# Fitting a nanobody to a DUF3055 family protein

This site on a DUF3055 family protein from Bacillales posed a problem of mixed chemistry: aromatic rings lay among lysines, glutamates and hydroxyl groups. A binder had to cover greasy surface without stranding polar groups away from water. All structures and outcomes here were computed, and none was tested experimentally.

Target: MEKYIVLTNKDTFQTVLENEGLEPVETYHFYFFDKLKSKYTIAKVLDDSIKIQLFEEYEGKEYVNHIGVKFFETFGTIEAAREELNEIVKASGNSEDSQHSKLVKSEDVAV

Starting nanobody: AVQLQASGGGFVQPGGSLRLSCAASGFTNGVSDDNWFRQAPGKEREFVSEILSSGITTYYADSVKGRFTISRDNSKNTVYLQMNSLRAEDTATYYCAKLYLPILRGLLIVYWGQGTQVTVSS

Computed backbone of the complex, before any changes:
């Protein structure tokens, strides 16, 4: 059974995508009012015993964490992971927010 | 519950200045990007300015660069937009917003203020 996770990169939260236990497959750029807000990478889990390194900035300080795969929401298919990303643009229940939210698939994985 | 109150709008002649304020309650600062948007009658809402959660990086729409300045006072949980050299084209309802992306999920949460009217006319 395949296992996929979604990794997020934004100004104050960076996930290290280079990991031998992960295979990045697709990357999407999320825009709100035509401004880049975050990047989402769907990665296939090759070894679910790994830890994923995270950098988080909070109040001007940087924190480093290592989080096991079990703490991420996982998806059994890449289609399920794509569907989760689409919920970002629809999550508000507010048509104004949805009108100005879009995901654009990157030509380069992890970029 | 999170509430944003935008204030400081008014009537001003071209070339004048206004300072908008957005006071937040029910939300701790430092974890969201703070934004100003505007909407003129019959037009779509458009981005004006953003200050990122770090408090360092700012962005501006091309139409307001050099005239508007976004800033934040964390001790008052308040975001400001200093608007100088105002033009008739700046006439709009101005909205503040907090954009929050929770850690480990990509779900964007947007909190909107009610808006404050800015009218630039002779």
């Amino acid at each position: 059974m395949e296992k996929y996770i979604v990794l997020t990169n934004k100004d104050t939260f960076q996930t290290v995508l280079e990991n031998e236990g992960l295979e990045p497959v697709e990357t999407y750029h999320f825009y709100f009012f035509d401004k880049l807000k975050s990047k989402y990478t769907i990665a296939k889990v090759l070894d679910d015993s790994i830890k994923i390194q995270l950098f988080e900035e909070y109040e001007g300080k940087e924190y480093v964490n290592h989080i096991g795969v079990k703490f991420f929401e996982t998806f059994g298919t890449i289609e399920a992971a794509r569907e989760e990303l689409n919920e970002i643009v629809k999550a508000s229940g507010n048509s104004e927010d949805s009108q100005h939210s879009k995901l654009v698939k990157s030509e380069d994985v992890a970029v | 519950a999170v509430q944003l109150q935008a204030s400081g709008g008014g009537f001003v002649q071209p070339g004048g200045s206004l300072r908008l304020s957005c006071a937040a309650s029910g939300f701790t600062n430092g974890v969201s990007d703070d934004n100003w948007f505007r909407q003129a009658p019959g037009k779509e809402r458009e981005f004006v300015s953003e200050i990122l959660s770090s408090g360092i990086t700012t962005y501006y729409a091309d139409s307001v660069k050099g005239r508007f300045t976004i800033s934040r006072d964390n001790s008052k949980n308040t975001v400001y937009l200093q608007m100088n050299s105002l033009r008739a084209e700046d006439t709009a309802t101005y909205y503040c917003a907090k954009l929050y992306l929770p850690i480990l999920r990509g779900l964007l949460i947007v909190y909107w203020g009610q808006g404050t009217q800015v009218t630039v006319s002779s």

Numbering is sequential along each chain. Every edit was made to the best nanobody so far, called the template.

## 1. L52K

Binder L52, in CDR2, rested against target D11. Taken on its own, L52K appeared to disfavor binding in the model.

The lysine variant could not be placed reliably, so no contacts explained the result. The template kept leucine.

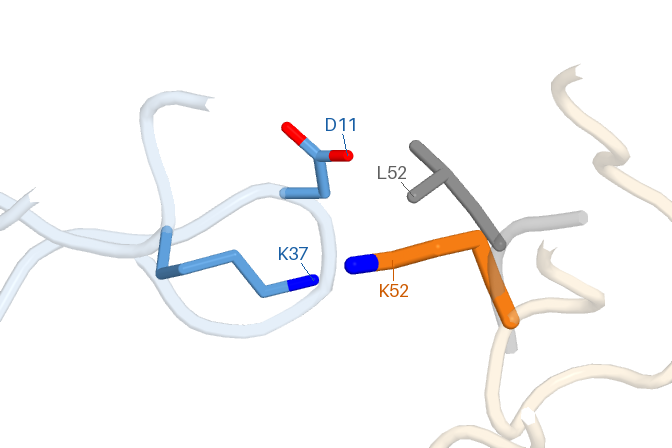
L52K near target D11 and K37, with the old side chain gray, the new one orange and target residues blue. Each close-up shows one of several predicted models, with close polar atoms joined by dashes; the description keeps to bonds found in a majority of the models.

## 2. I56Y, I103V and G106Q

Binder I56, in CDR2, had no steady partner. In CDR3, I103 touched target F13, and the G106 backbone hydrogen-bonded to target Y40. The prediction for these edits was a large improvement.

Y56 reached target E59 and G60, V103 added a backbone hydrogen bond to target T8, and Q106 lay against target V6, Y40 and L85. Broader coverage probably helped, though no edit was isolated. All three entered the template.

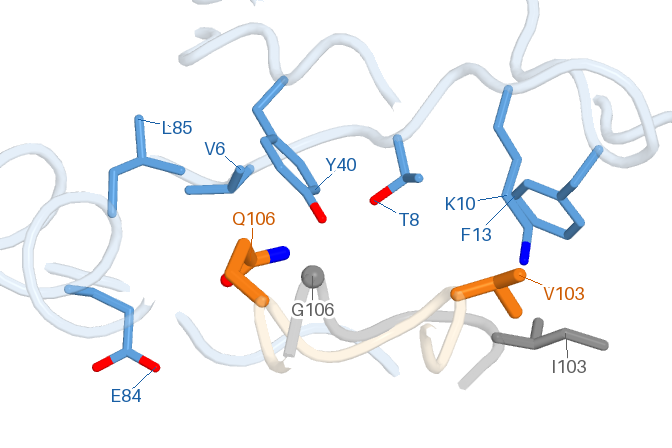
G106Q and I103V among target V6, T8, F13, Y40 and L85.

## 3. S54Y

Binder S54, in CDR2, sat against target E57. With S54Y, the binder was expected to bind far less avidly than the template.

Tyrosine touched target T12, E57 and Y58, while binder L52 lost contact with T12. The ring may have crowded a spot better suited to serine, which stayed.

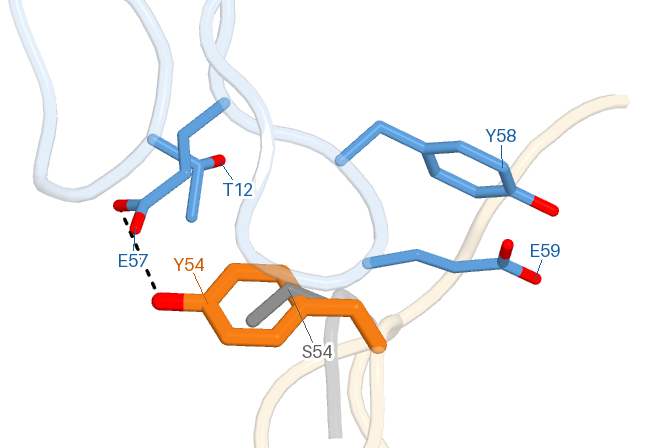
S54Y beside target T12, E57 and Y58.

## 4. V103I and L108E

In CDR3, V103 touched target F13 and bonded through its backbone to target T8, while L108 lay on target F30 and F32. The predicted call for the pair was enhanced binding.

The pose shifted. I103 kept only the F13 contact, while E108 formed a salt bridge with target K10 and hydrogen bonds with target S38 and Y40. Binder D33 also paired with K10. A lysine and nearby hydroxyls could plausibly repay the cost of taking a carboxylate out of water. Both edits were carried forward.

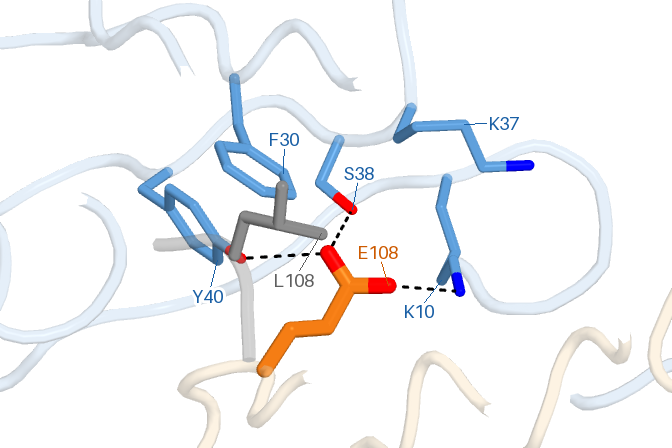
L108E near target K10, F30, S38 and Y40, with the old binder laid onto the new pose.

## 5. L107I

Binder L107, in CDR3, contacted target V6, Y40, E84 and L85. In silico, the L107I variant's affinity improved over the template.

Isoleucine kept all but Y40, and binder Q106 settled against target T8. Branching nearer the backbone may have positioned the loop better. I107 joined the template.

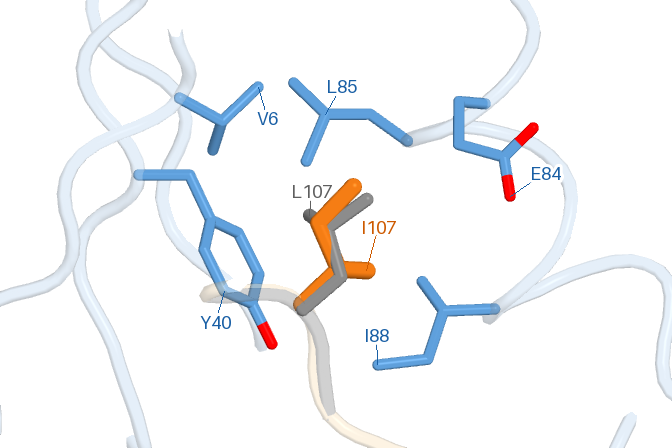
L107I among target V6, Y40, E84 and L85.

## 6. Y56E and L104N

Binder Y56 touched target E59 and G60. L104, in CDR3, nestled against target I67, F71 and F72 and shared a backbone hydrogen bond with target E73. Together, the edits were predicted to disfavor binding.

E56 kept the same neighbors, but N104 only grazed target F71, F72 and E73. Lost hydrophobic packing or an acid beside target E59 could have been responsible. Neither edit was kept.

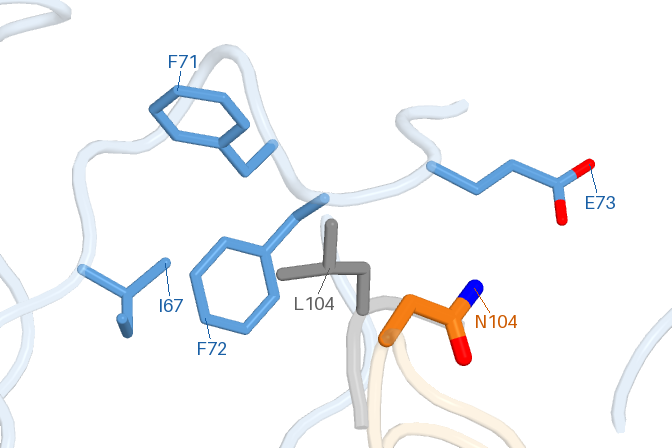
L104N near target I67, F71, F72 and E73.

## 7. Q106R and E108A

Binder Q106 now touched target L7, T8 and F72 and hydrogen-bonded to target T8 and T15. E108 held target K10, S38 and Y40. In summary, the pair was a large predicted setback.

In a shifted pose, R106 bonded to the backbone of target V6 and met target Y40 and E84, while A108 touched only target F30. Dismantling both polar networks was the likely cost, and the template stood.

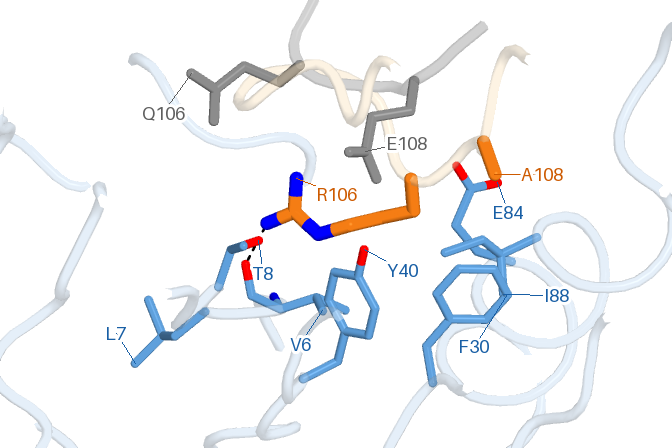
Q106R and E108A near target V6, T8, F30 and Y40, with the old binder laid onto the new pose.

## 8. L104F

Binder L104 covered target I67, F71 and F72. The L104F binder was expected to bind about as avidly as the template.

Phenylalanine preserved those contacts and the backbone bond to target E73, suggesting that the patch accepted either hydrophobic shape. Leucine remained.

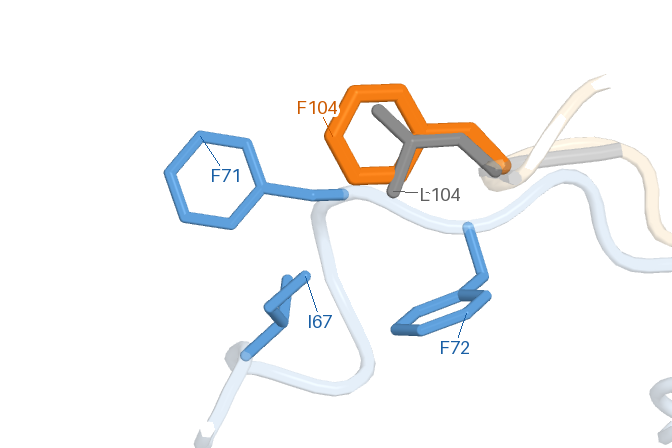
L104F against target I67, F71 and F72.

## 9. E108V

Binder E108 paired with target K10 and hydrogen-bonded to target S38 and Y40. The computed call for E108V was sharply reduced binding.

Valine touched target F30 and made none of those bonds. This single edit pointed to the carboxylate's polar partnerships as a major support of the interface. Glutamate stayed.

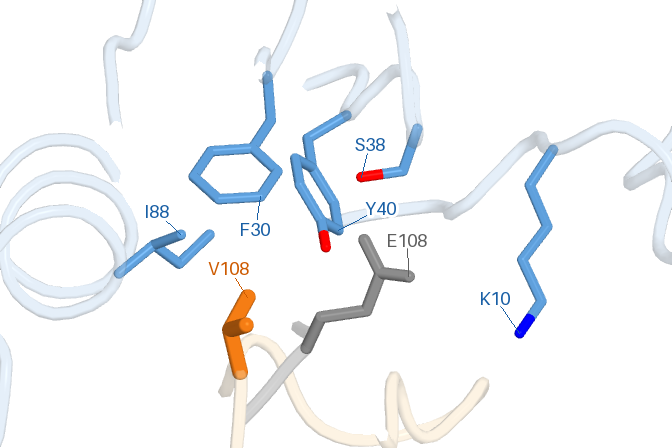
E108V near target K10, F30, S38 and Y40.

## 10. Q106A

The side chain of binder Q106 hydrogen-bonded to target T15 and the backbone of target T8. In silico, the Q106A variant's affinity declined steeply.

Alanine touched target V6 and kept its own backbone bond to T8, but the side-chain bonds vanished. Binder I103, L104 and I107 also lost contacts, so glutamine probably anchored the surrounding loop. It was retained.

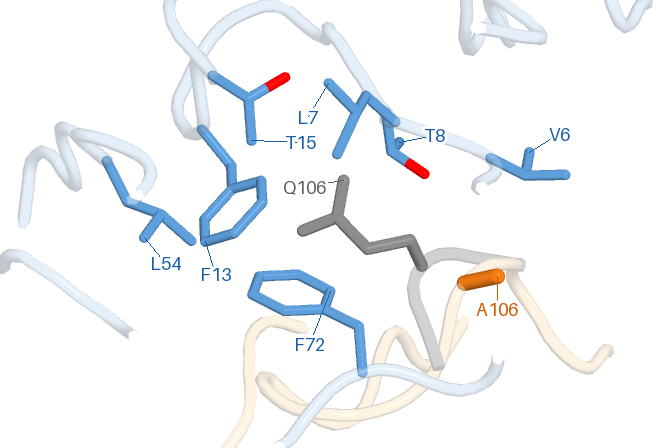
Q106A among target V6, L7, T8, T15 and F72.

## 11. V110I

Binder V110, in CDR3, leaned on target F32. Taken alone, V110I appeared binding-neutral in the model.

Isoleucine touched the same ring, so its extra carbon apparently added little, although binder R45 gained a salt bridge with target E96. The template was unchanged.

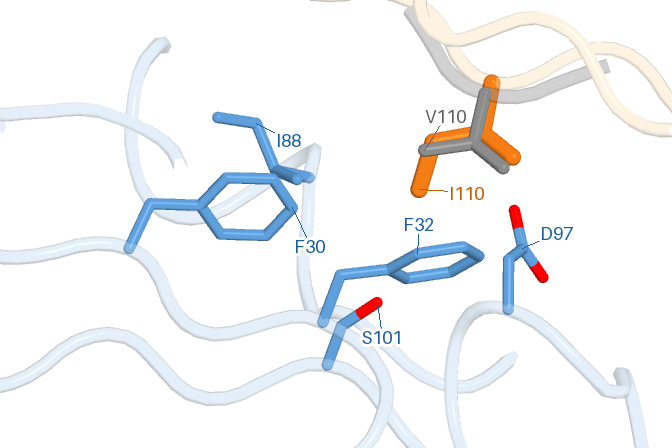
V110I near target F30, F32 and D97.

## 12. S53F and Y59R

In CDR2, S53 hydrogen-bonded to target T12, and Y59 lay along target K35. The prediction amounted to a neutral change.

F53 spread over target T12, E57 and Y58. R59 brought positive charge close to K35, which lost its salt bridge with binder E50. Gains and losses may have cancelled, and neither edit was adopted.

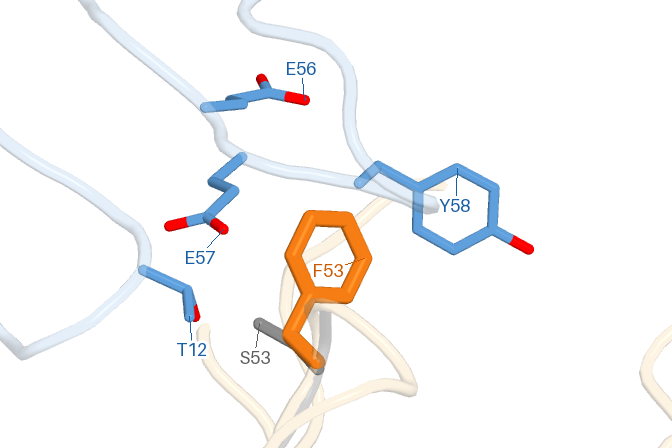
S53F beside target T12, E57 and Y58.

## 13. Q106W and E108Y

Binder Q106 bonded to target T8 and T15, and E108 to target K10, S38 and Y40. With both edits, the binder was predicted to bind much less avidly.

W106 reached target F13, L54, I67 and F72, and Y108 hydrogen-bonded to K10. However, that lysine lost its salt bridges to binder positions 33 and 108. Added aromatic surface seemingly could not replace matched polar groups, so both edits were dropped.

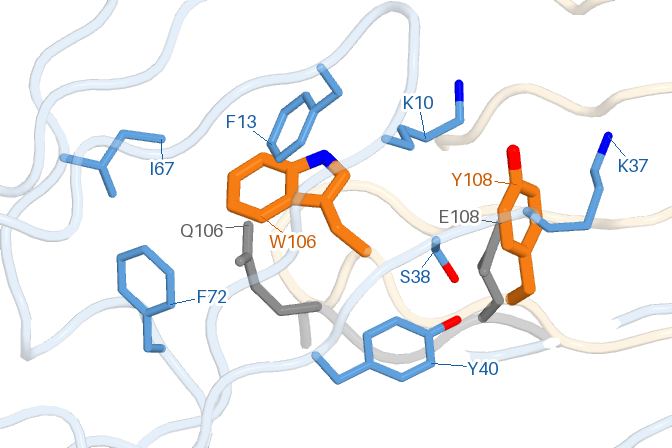
Q106W and E108Y among target K10, F13, S38, Y40, I67 and F72.

## 14. Y56Q, L99W and E108V

Binder Y56 touched target E59 and G60, L99 in CDR3 touched target F32 and K37, and E108 engaged target K10, S38 and Y40. The modelled verdict was greatly reduced binding.

Q56 kept only G60, W99 added target F30, and V108 retained just a backbone bond to Y40. E108V alone had been costly enough to explain this, leaving the other edits' effects unclear. None was kept.

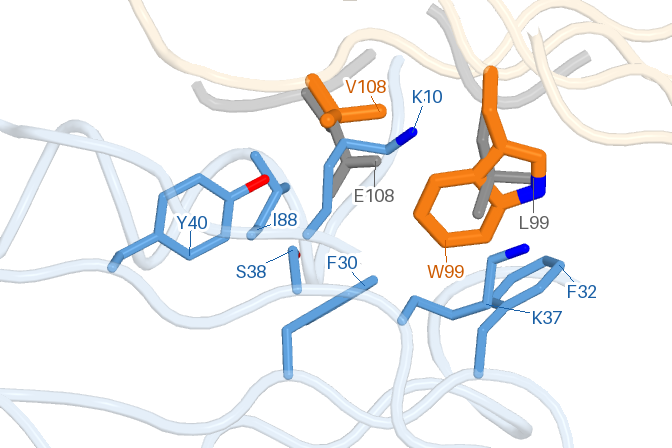
L99W and E108V near target K10, F30, F32, K37 and Y40.

## 15. Y56I, R105N and Q106F

Binder Y56 met target E59 and G60, R105 in CDR3 formed salt bridges with target E73 and E84, and Q106 bonded to target T8 and T15. Computed affinity for this variant fell far below the template's.

I56 kept E59, N105 merely brushed E73, and F106 lay against target F13, L54 and F72. Lost salt bridges and side-chain hydrogen bonds were both plausible causes. The template stood.

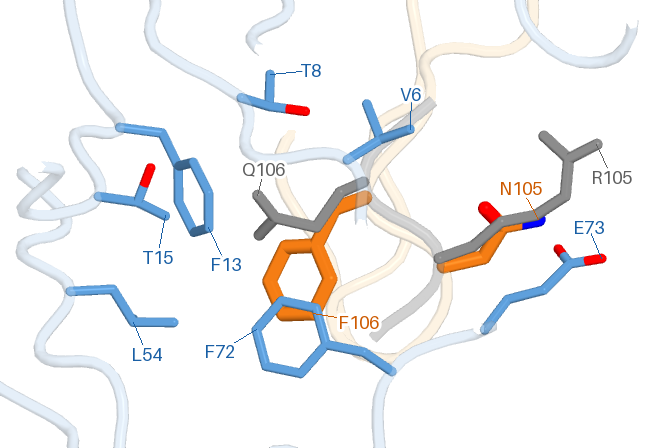
Q106F and R105N near target T8, F13, T15, F72 and E73.

## 16. L52G, Y56I and V110I

Binder L52 touched target D11 and T12, Y56 touched target E59 and G60, and V110 touched target F32. Taken together, the edits were predicted to be binding-neutral.

G52 had no lasting contact, I56 kept E59, and I110 added target D97. The lost CDR2 contacts seemed dispensable, at least in this combination. No edit was carried forward.

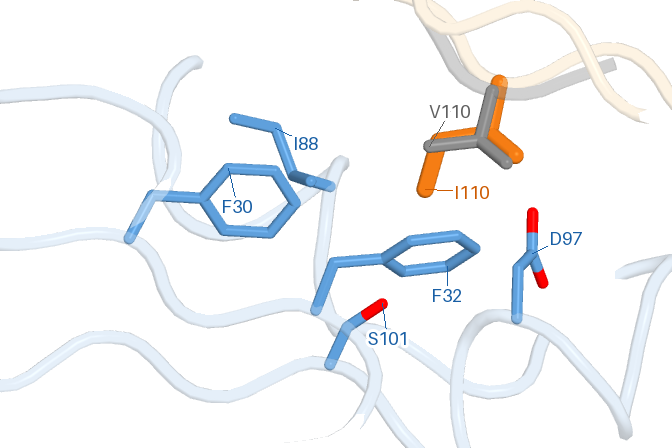
V110I beside target F32, I88 and D97.

## 17. I103V, R105Y and V110F

Binder I103 touched target F13, R105 paired with target E73 and E84, and V110 touched target F32. The predicted result was a setback.

V103 kept F13, Y105 traded the salt bridges for a hydrogen bond to E84, and F110 extended to target F30 and I88 as binder L99 lost F32. Missing charge or crowding may have been responsible. The edits were set aside.

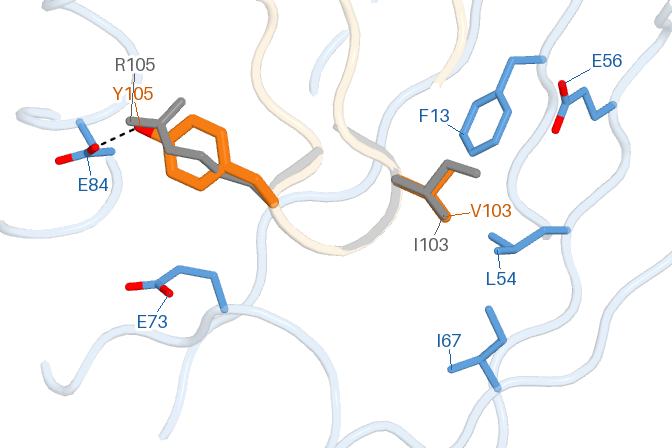
I103V and R105Y near target F13, E73 and E84.

## The resulting design

The best design was the template from trial 5, predicted to be far better than the start. It carried I56Y, G106Q, L107I and L108E, with position 103 back at isoleucine.

Final nanobody: AVQLQASGGGFVQPGGSLRLSCAASGFTNGVSDDNWFRQAPGKEREFVSEILSSGYTTYYADSVKGRFTISRDNSKNTVYLQMNSLRAEDTATYYCAKLYLPILRQIEIVYWGQGTQVTVSS

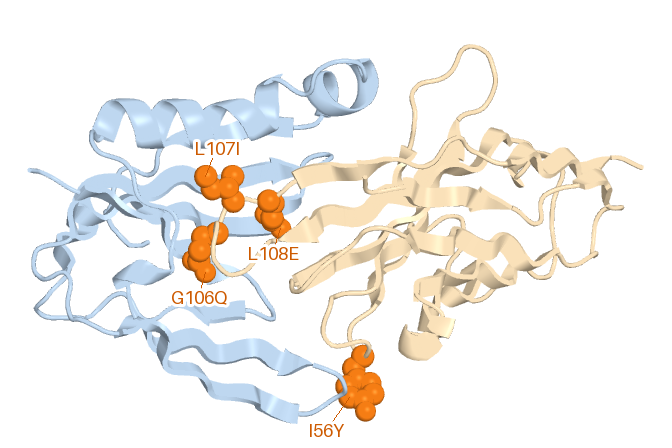
The final complex, with the target pale blue, the binder pale orange and side chains that differ from the start as orange spheres.

## What this target wanted

The predictions favored a CDR3 with matched polar groups: glutamate at 108 for target K10, S38 and Y40, and glutamine at 106 for target T8 and T15. Around them, they favored isoleucine over leucine at 107 and accepted leucine or phenylalanine at 104, against target I67, F71 and F72. Arginine at 105 appeared to suit target E73 and E84, though it was never edited alone.

Binder position 110 tolerated valine or isoleucine, and no trial isolated a benefit of tyrosine at 56. The predictions argued against tyrosine at 54, lysine at 52 and, most consistently, exchanging the polar side chains at 106 and 108 for small nonpolar or aromatic ones.